# A nanobody against Ignisphaera Gar1

The target was Gar1, an H/ACA RNA-protein complex protein from Ignisphaera: MVWQYCFCGVTSLTTKPLGSVIHVTKSNYVIVKLSESHELPHVGVEVVNANNEVIGKVIDIIGPTAQPFAVIKPLKHTVTSLLKPTSFLFYRIPRKSGKKGRRHEL

The starting design was a 124-residue nanobody: QVQLQESGGGLVQAGGSLRLSCAASGRTIYDLTVGWFRQAPGKEREFVATVLRRLDGIVYADFVKGRFTLSRDNAKNMVYLQMNSLKPEDTAVYYCGAKEDADGLDDPEDYDYWGQGTQVTVSS

The site spanned target strand residues L13 to P17, F88 and F90, plus loop residues including A50 and R95. Binder CDR2 lay against the phenylalanines, while CDR3 ran alongside T15 and K16. Numbering is sequential along each chain, rather than by an antibody scheme. All structures, and all verdicts on whether a replacement helped binding, were computed rather than measured.

## 1. L55W, G57L and E109L

For this candidate, predicted affinity fell sharply relative to the starting design. Binder L55 had rested against target F88, G57 had grazed F88 and F90, and E109 had no lasting partner. No reliable complex emerged. Added bulk may have crowded the aromatic patch, but no single replacement could be blamed.

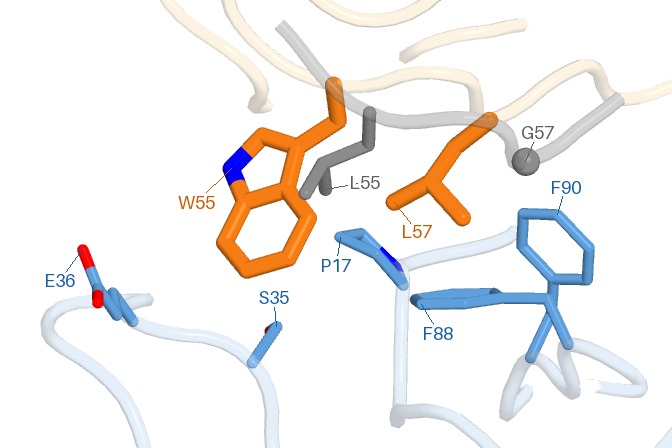
L55W and G57L near target F88 and F90, with old side chains gray, new ones orange and target residues blue. These views use one predicted model apiece and draw its polar contacts as dashes; the text counts only contacts that most of the models share.

## 2. Y111K and D112P

Per the model, this pair probably impaired recognition severely. Binder Y111 had made no regular contact, and D112 only brushed target H104 and E105. The candidate could not be placed with confidence, perhaps because losing an aromatic ring or adding a proline reshaped CDR3.

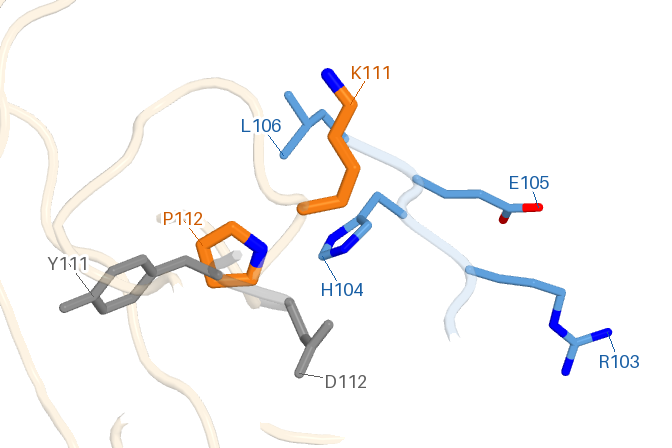
Y111K and D112P with target R103 to L106.

## 3. D101S, L105V and Y111W

The predicted outcome, compared with the running best, was a heavy loss. Binder L105 had hydrogen-bonded backbone to backbone with target T15 and nestled against T15, P17 and F90; the other two positions lacked stable contacts. The binding mode became uncertain. Valine's shorter reach was a plausible cause, though not an isolated one.

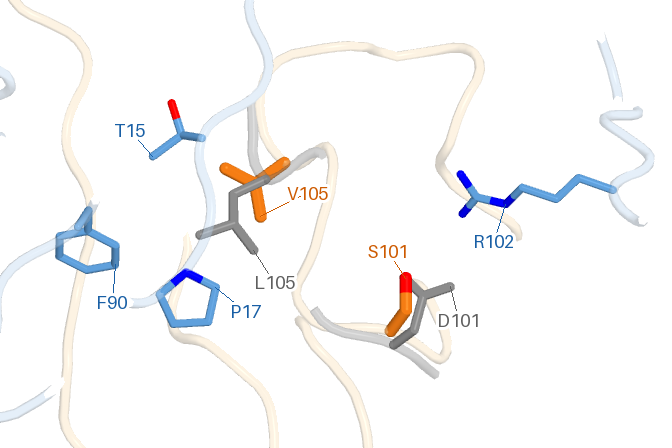
L105V and D101S with target T15, P17, F90 and R102.

## 4. G57L, A102L and Y111H

With these replacements, affinity was expected to decrease steeply. Binder A102 had sat against target P17, G57 had skimmed the phenylalanines, and Y111 had no partner. No credible pose remained, possibly because leucine needed more room than either small residue had occupied.

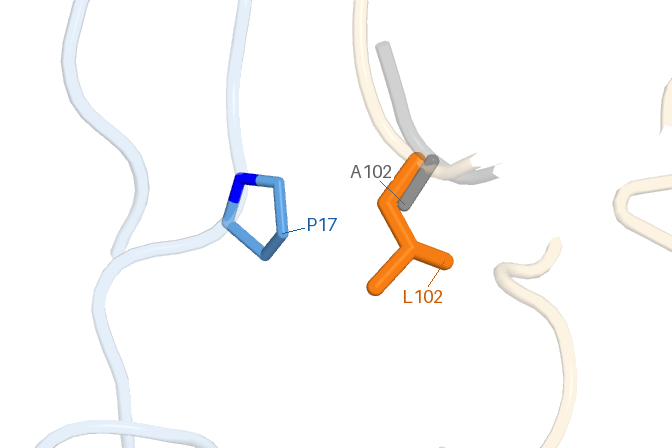
A102L beside target P17.

## 5. L55F, D103N and Y111H

In the prediction, this candidate might well bind far less tightly than the running best. Neutral asparagine could not preserve binder D103's salt bridge with target K16, and L55F enlarged the side chain facing target F88. With the pose unresolved and Y111 changed too, their contributions were inseparable.

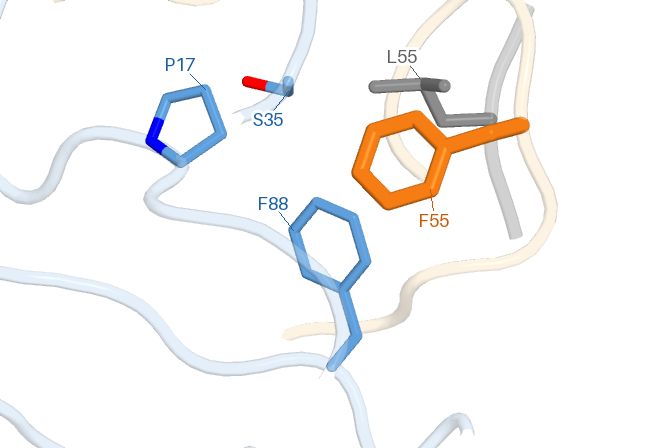
L55F with target P17, S35 and F88.

## 6. P108Y

The computed effect of P108Y on binding was neutral. Neither proline nor tyrosine engaged the target consistently, so the new ring apparently had nothing to offer. It was not kept.

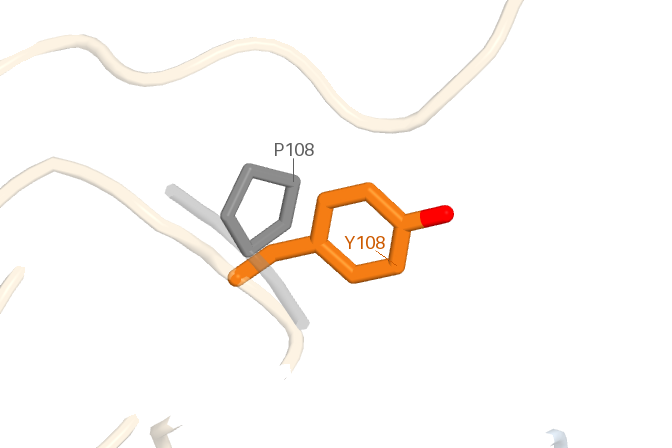
P108Y, with no target residue close enough to draw.

## 7. D106N and D110E

For this pair, predicted affinity rose. Binder D106 had hydrogen-bonded to the side chain and backbone of target T15. N106 instead bonded to the backbones of target L13 and T15 and lay against T14 and T15, while binder D107 gained a hydrogen bond to T14.

An amide can donate as well as accept hydrogen bonds, which plausibly suited this exposed strand. E110 gave up the salt bridge with target R102, suggesting that link was dispensable. Neither replacement was tested separately, and both entered the running best.

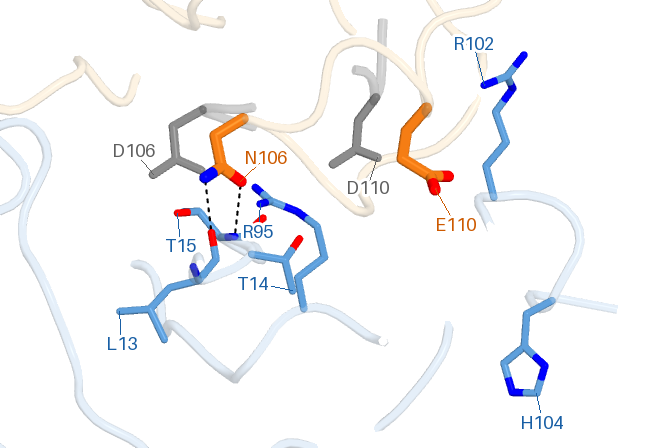
D106N and D110E with target L13, T14, T15 and R102.

## 8. T28P and G104A

The model indicated that this pair probably impaired recognition badly. Binder T28, in CDR1, had no regular target contact, and G104 lightly met target T14 to K16. No dependable complex formed. Both replacements restrict the backbone, so either could have distorted a loop.

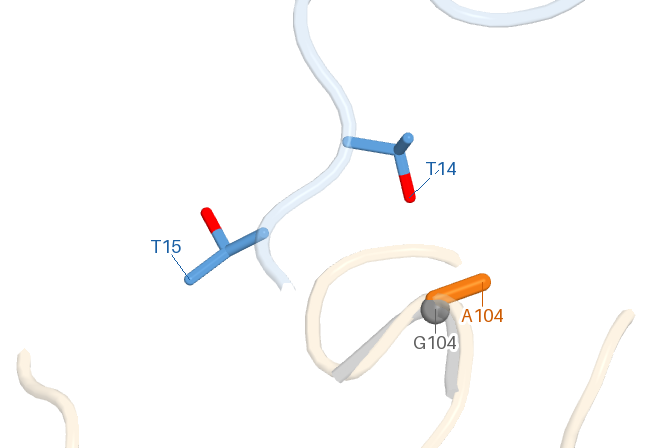
G104A beside target T14 and T15.

## 9. A102I and E109L

The modelled outcome was a large loss against the running best. Binder A102 had touched target P17, whereas E109 had no partner. The pose became doubtful. Branched isoleucine may have fitted poorly, but E109L had also appeared in candidate 1 and remained a suspect.

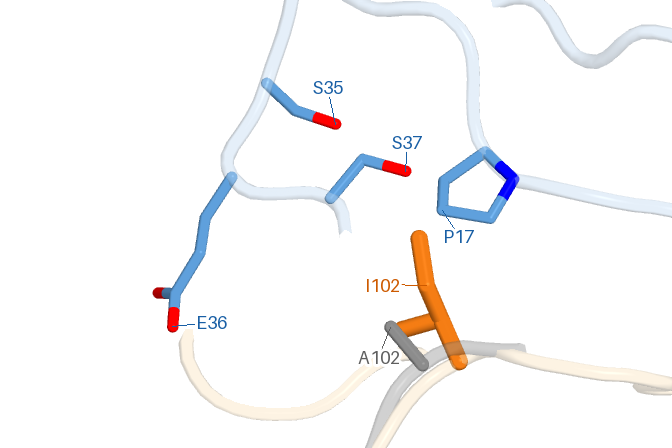
A102I with target P17 and S35 to S37.

## 10. V34T

With V34T, affinity was predicted to stay put. This CDR1 position did not engage the target in either form. Binder L105 slipped off target P17, and N106 off target T14, without evident cost. Valine was retained.

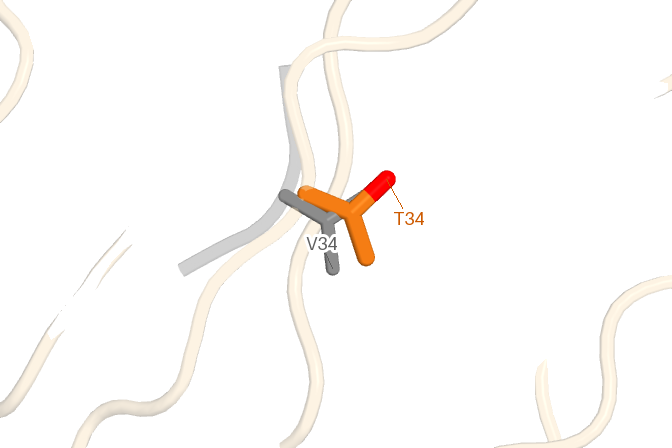
V34T, with no target residue near enough to show.

## 11. L105A

Taken alone, L105A was predicted to bind far less tightly than the running best. Alanine could in principle keep the backbone hydrogen bond to target T15, yet no trustworthy pose survived. Leucine's nonpolar reach across target P17 and F90 therefore appeared to anchor CDR3.

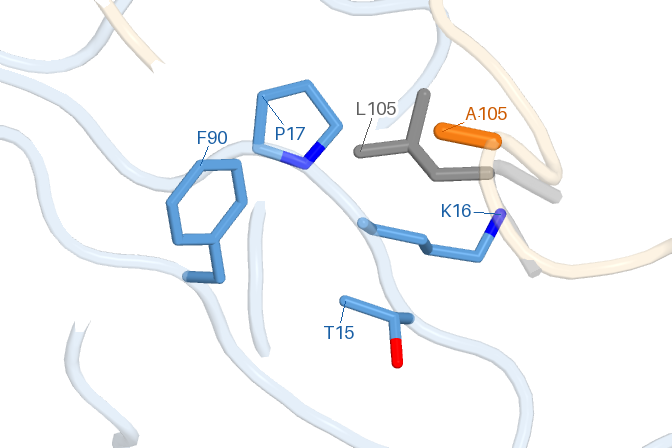
L105A with target T15, K16, P17 and F90.

## 12. A102T, D103S and E109G

The computed effect of these replacements was strongly detrimental. They put a polar, branched residue beside target P17, removed the charge paired with target K16, and loosened the backbone at a noncontacting position. The complex was left ill defined, and any of them might have contributed.

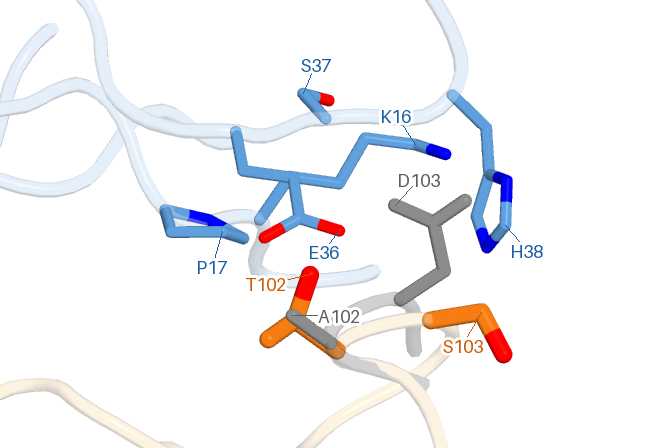
D103S and A102T with target K16, P17 and E36 to H38.

## 13. R53F, V59A and L105F

For this candidate, predicted affinity fell. Binder F105 contacted target T15, A50 and F90, but lacked leucine's P17 contact and backbone bond to T15. A59 still reached target F90, and position 53 remained unengaged.

The pose shifted: binder Y60 lost its backbone bond to target A50, L55 moved from target F88 to P17, and D62 found target N51. The larger ring may have displaced CDR3, although it was not tested alone.

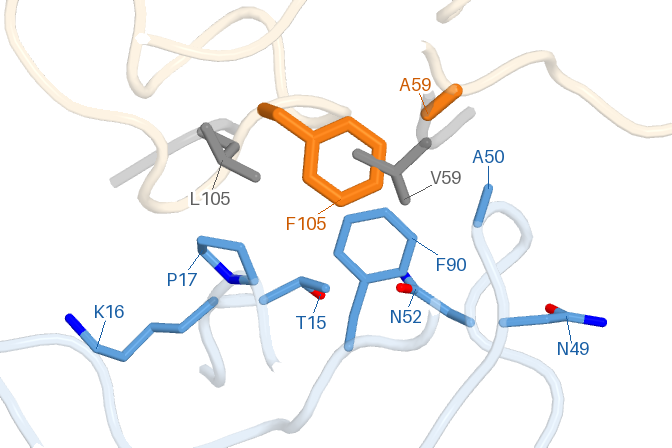
L105F and V59A with target T15, P17, A50 and F90.

## 14. R53L

Per the model, R53L probably enhanced recognition. Neither residue held a lasting target contact, and neighboring binder L52 even lost touch with target F90, so the contacts did not explain the gain. The replacement joined the running best.

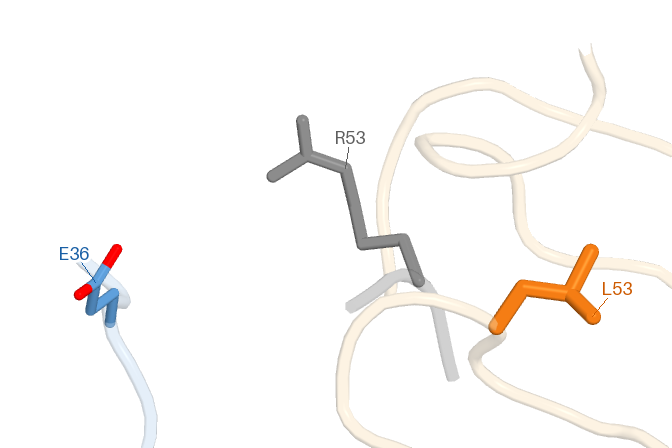
R53L with target E36.

## 15. D112E

The predicted outcome for D112E was a wash. Binder D112 had only grazed target H104, and the longer glutamate kept the charge without finding a partner. It was not carried forward.

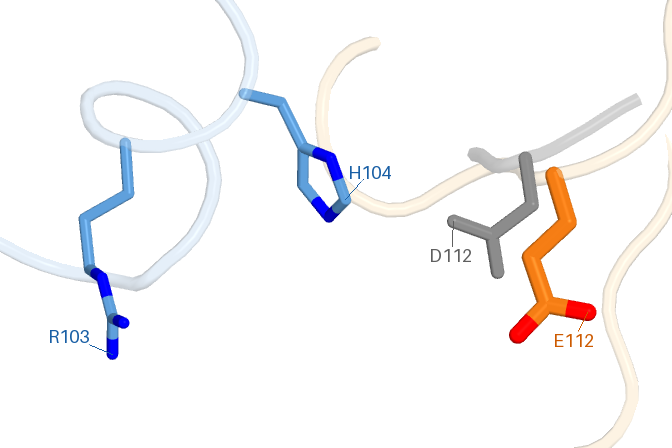
D112E with target R103 and H104.

## 16. G57N, D101M and D107N

With this trio, affinity was expected to drop substantially. Binder D107 had formed a salt bridge with target R95 and a hydrogen bond to target T14; G57 was marginal and D101 unengaged. No convincing pose resulted. Losing the charge pair was one explanation, and crowding at position 57 another.

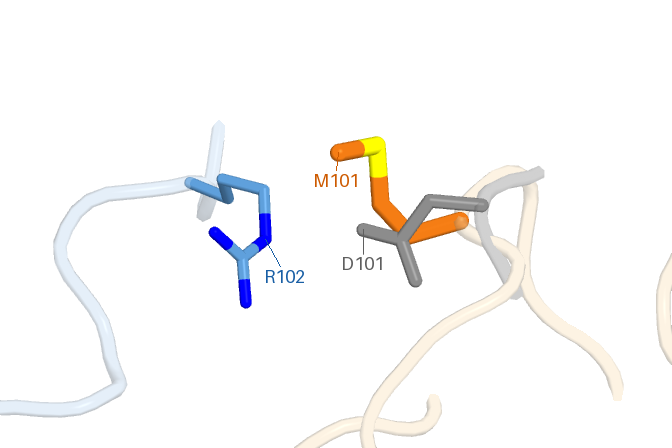
D101M with target R102.

## 17. L52Q and D103Y

The prediction was that this candidate might well bind much less tightly than the running best. Polar Q52 abandoned leucine's contacts with target P17 and F88. Y103 exchanged the salt bridge with target K16 for packing against T14, K16, I93, R95 and K96, plus a hydrogen bond to the K96 backbone.

The pose moved, and binder N106 lost its bond to target L13. The tyrosine's broader contacts apparently could not compensate for what the pair had removed.

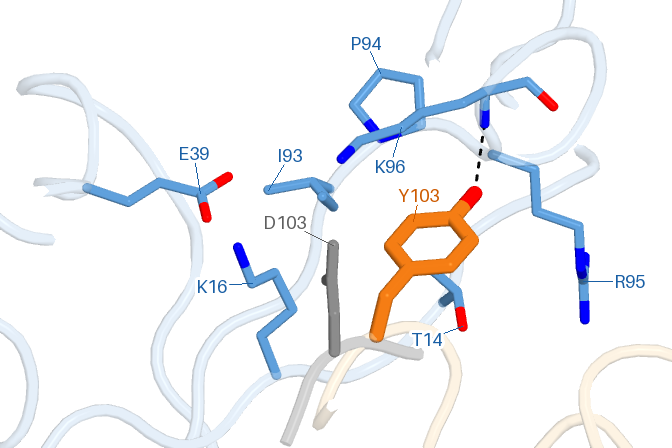
D103Y with target T14, K16 and I93 to K96.

## 18. L52M, D56N and G104A

The computed effect of these replacements was favorable, and all entered the running best. Binder M52 kept target P17 and F88 and also reached F90, as a long, flexible, nonpolar side chain might. N56 remained unengaged, A104 still only brushed target T14 to K16, and binder A102 left target P17.

Methionine offered the clearest explanation but was not isolated. The tolerance of G104A here pointed toward T28P as the problem in candidate 8, although the backgrounds differed.

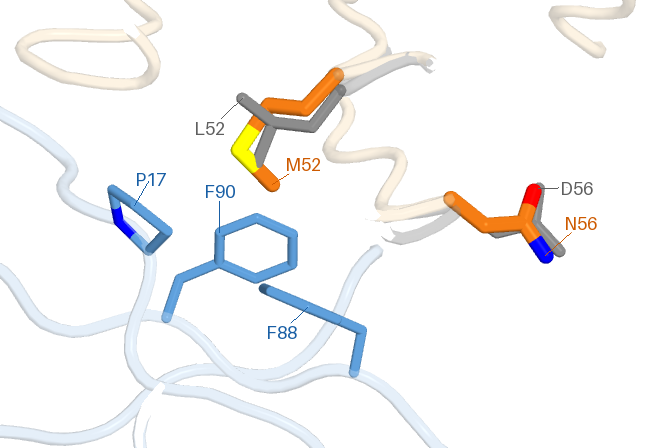
L52M and D56N with target P17, F88 and F90.

## 19. N106Y

For N106Y, predicted affinity fell sharply. Binder N106 had hydrogen-bonded to the backbones of target L13 and T15, and the tyrosine version could not be reliably positioned. This spot seemed to need a compact polar group, which both aspartate and asparagine had supplied.

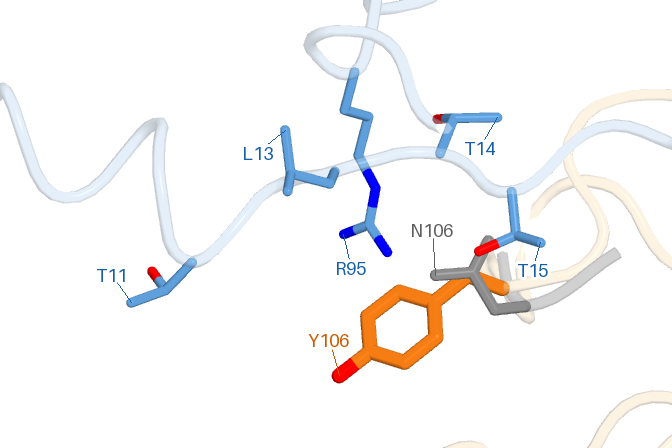
N106Y with target T11, L13 to T15 and R95.

## What this target wants

The best design overall was candidate 18, carrying L52M, R53L, D56N, G104A, D106N and D110E: QVQLQESGGGLVQAGGSLRLSCAASGRTIYDLTVGWFRQAPGKEREFVATVMLRLNGIVYADFVKGRFTLSRDNAKNMVYLQMNSLKPEDTAVYYCGAKEDADALNDPEEYDYWGQGTQVTVSS

Its interface was modelled with confidence, and its predicted binding was far better than the starting design's.

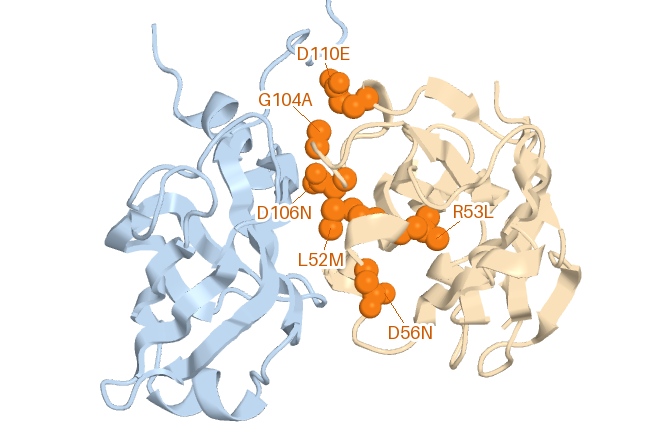
The final complex, with target pale blue, binder pale orange and side chains that differ from the start as orange spheres.

The predictions favored nonpolar, nonaromatic side chains over target P17, F88 and F90, supplied by binder M52, L55, V59 and L105. Leucine at 105 had the firmest support, since alanine alone cost the pose. Backbone hydrogen bonds from binder L105 to target T15 and from framework Y60 to target A50 flanked this patch.

They also favored a small amide at binder 106 against the target's L13 to T15 backbone, with aspartates at 103 and 107 facing target K16 and R95. Those aspartates were only replaced in combinations, so their importance was inferred. Leucine at binder 53 was preferred to arginine for reasons the contacts did not reveal.

The predictions argued against shrinking binder L105 or placing tyrosine at 106. More tentatively, they disfavored a polar residue at 52, aromatics at 55 or 105, larger residues at 57 or 102, and proline at 28. Every candidate altering binder D101, E109 or Y111 also fared poorly, always alongside other replacements, so a position without target contacts could not be assumed free to change.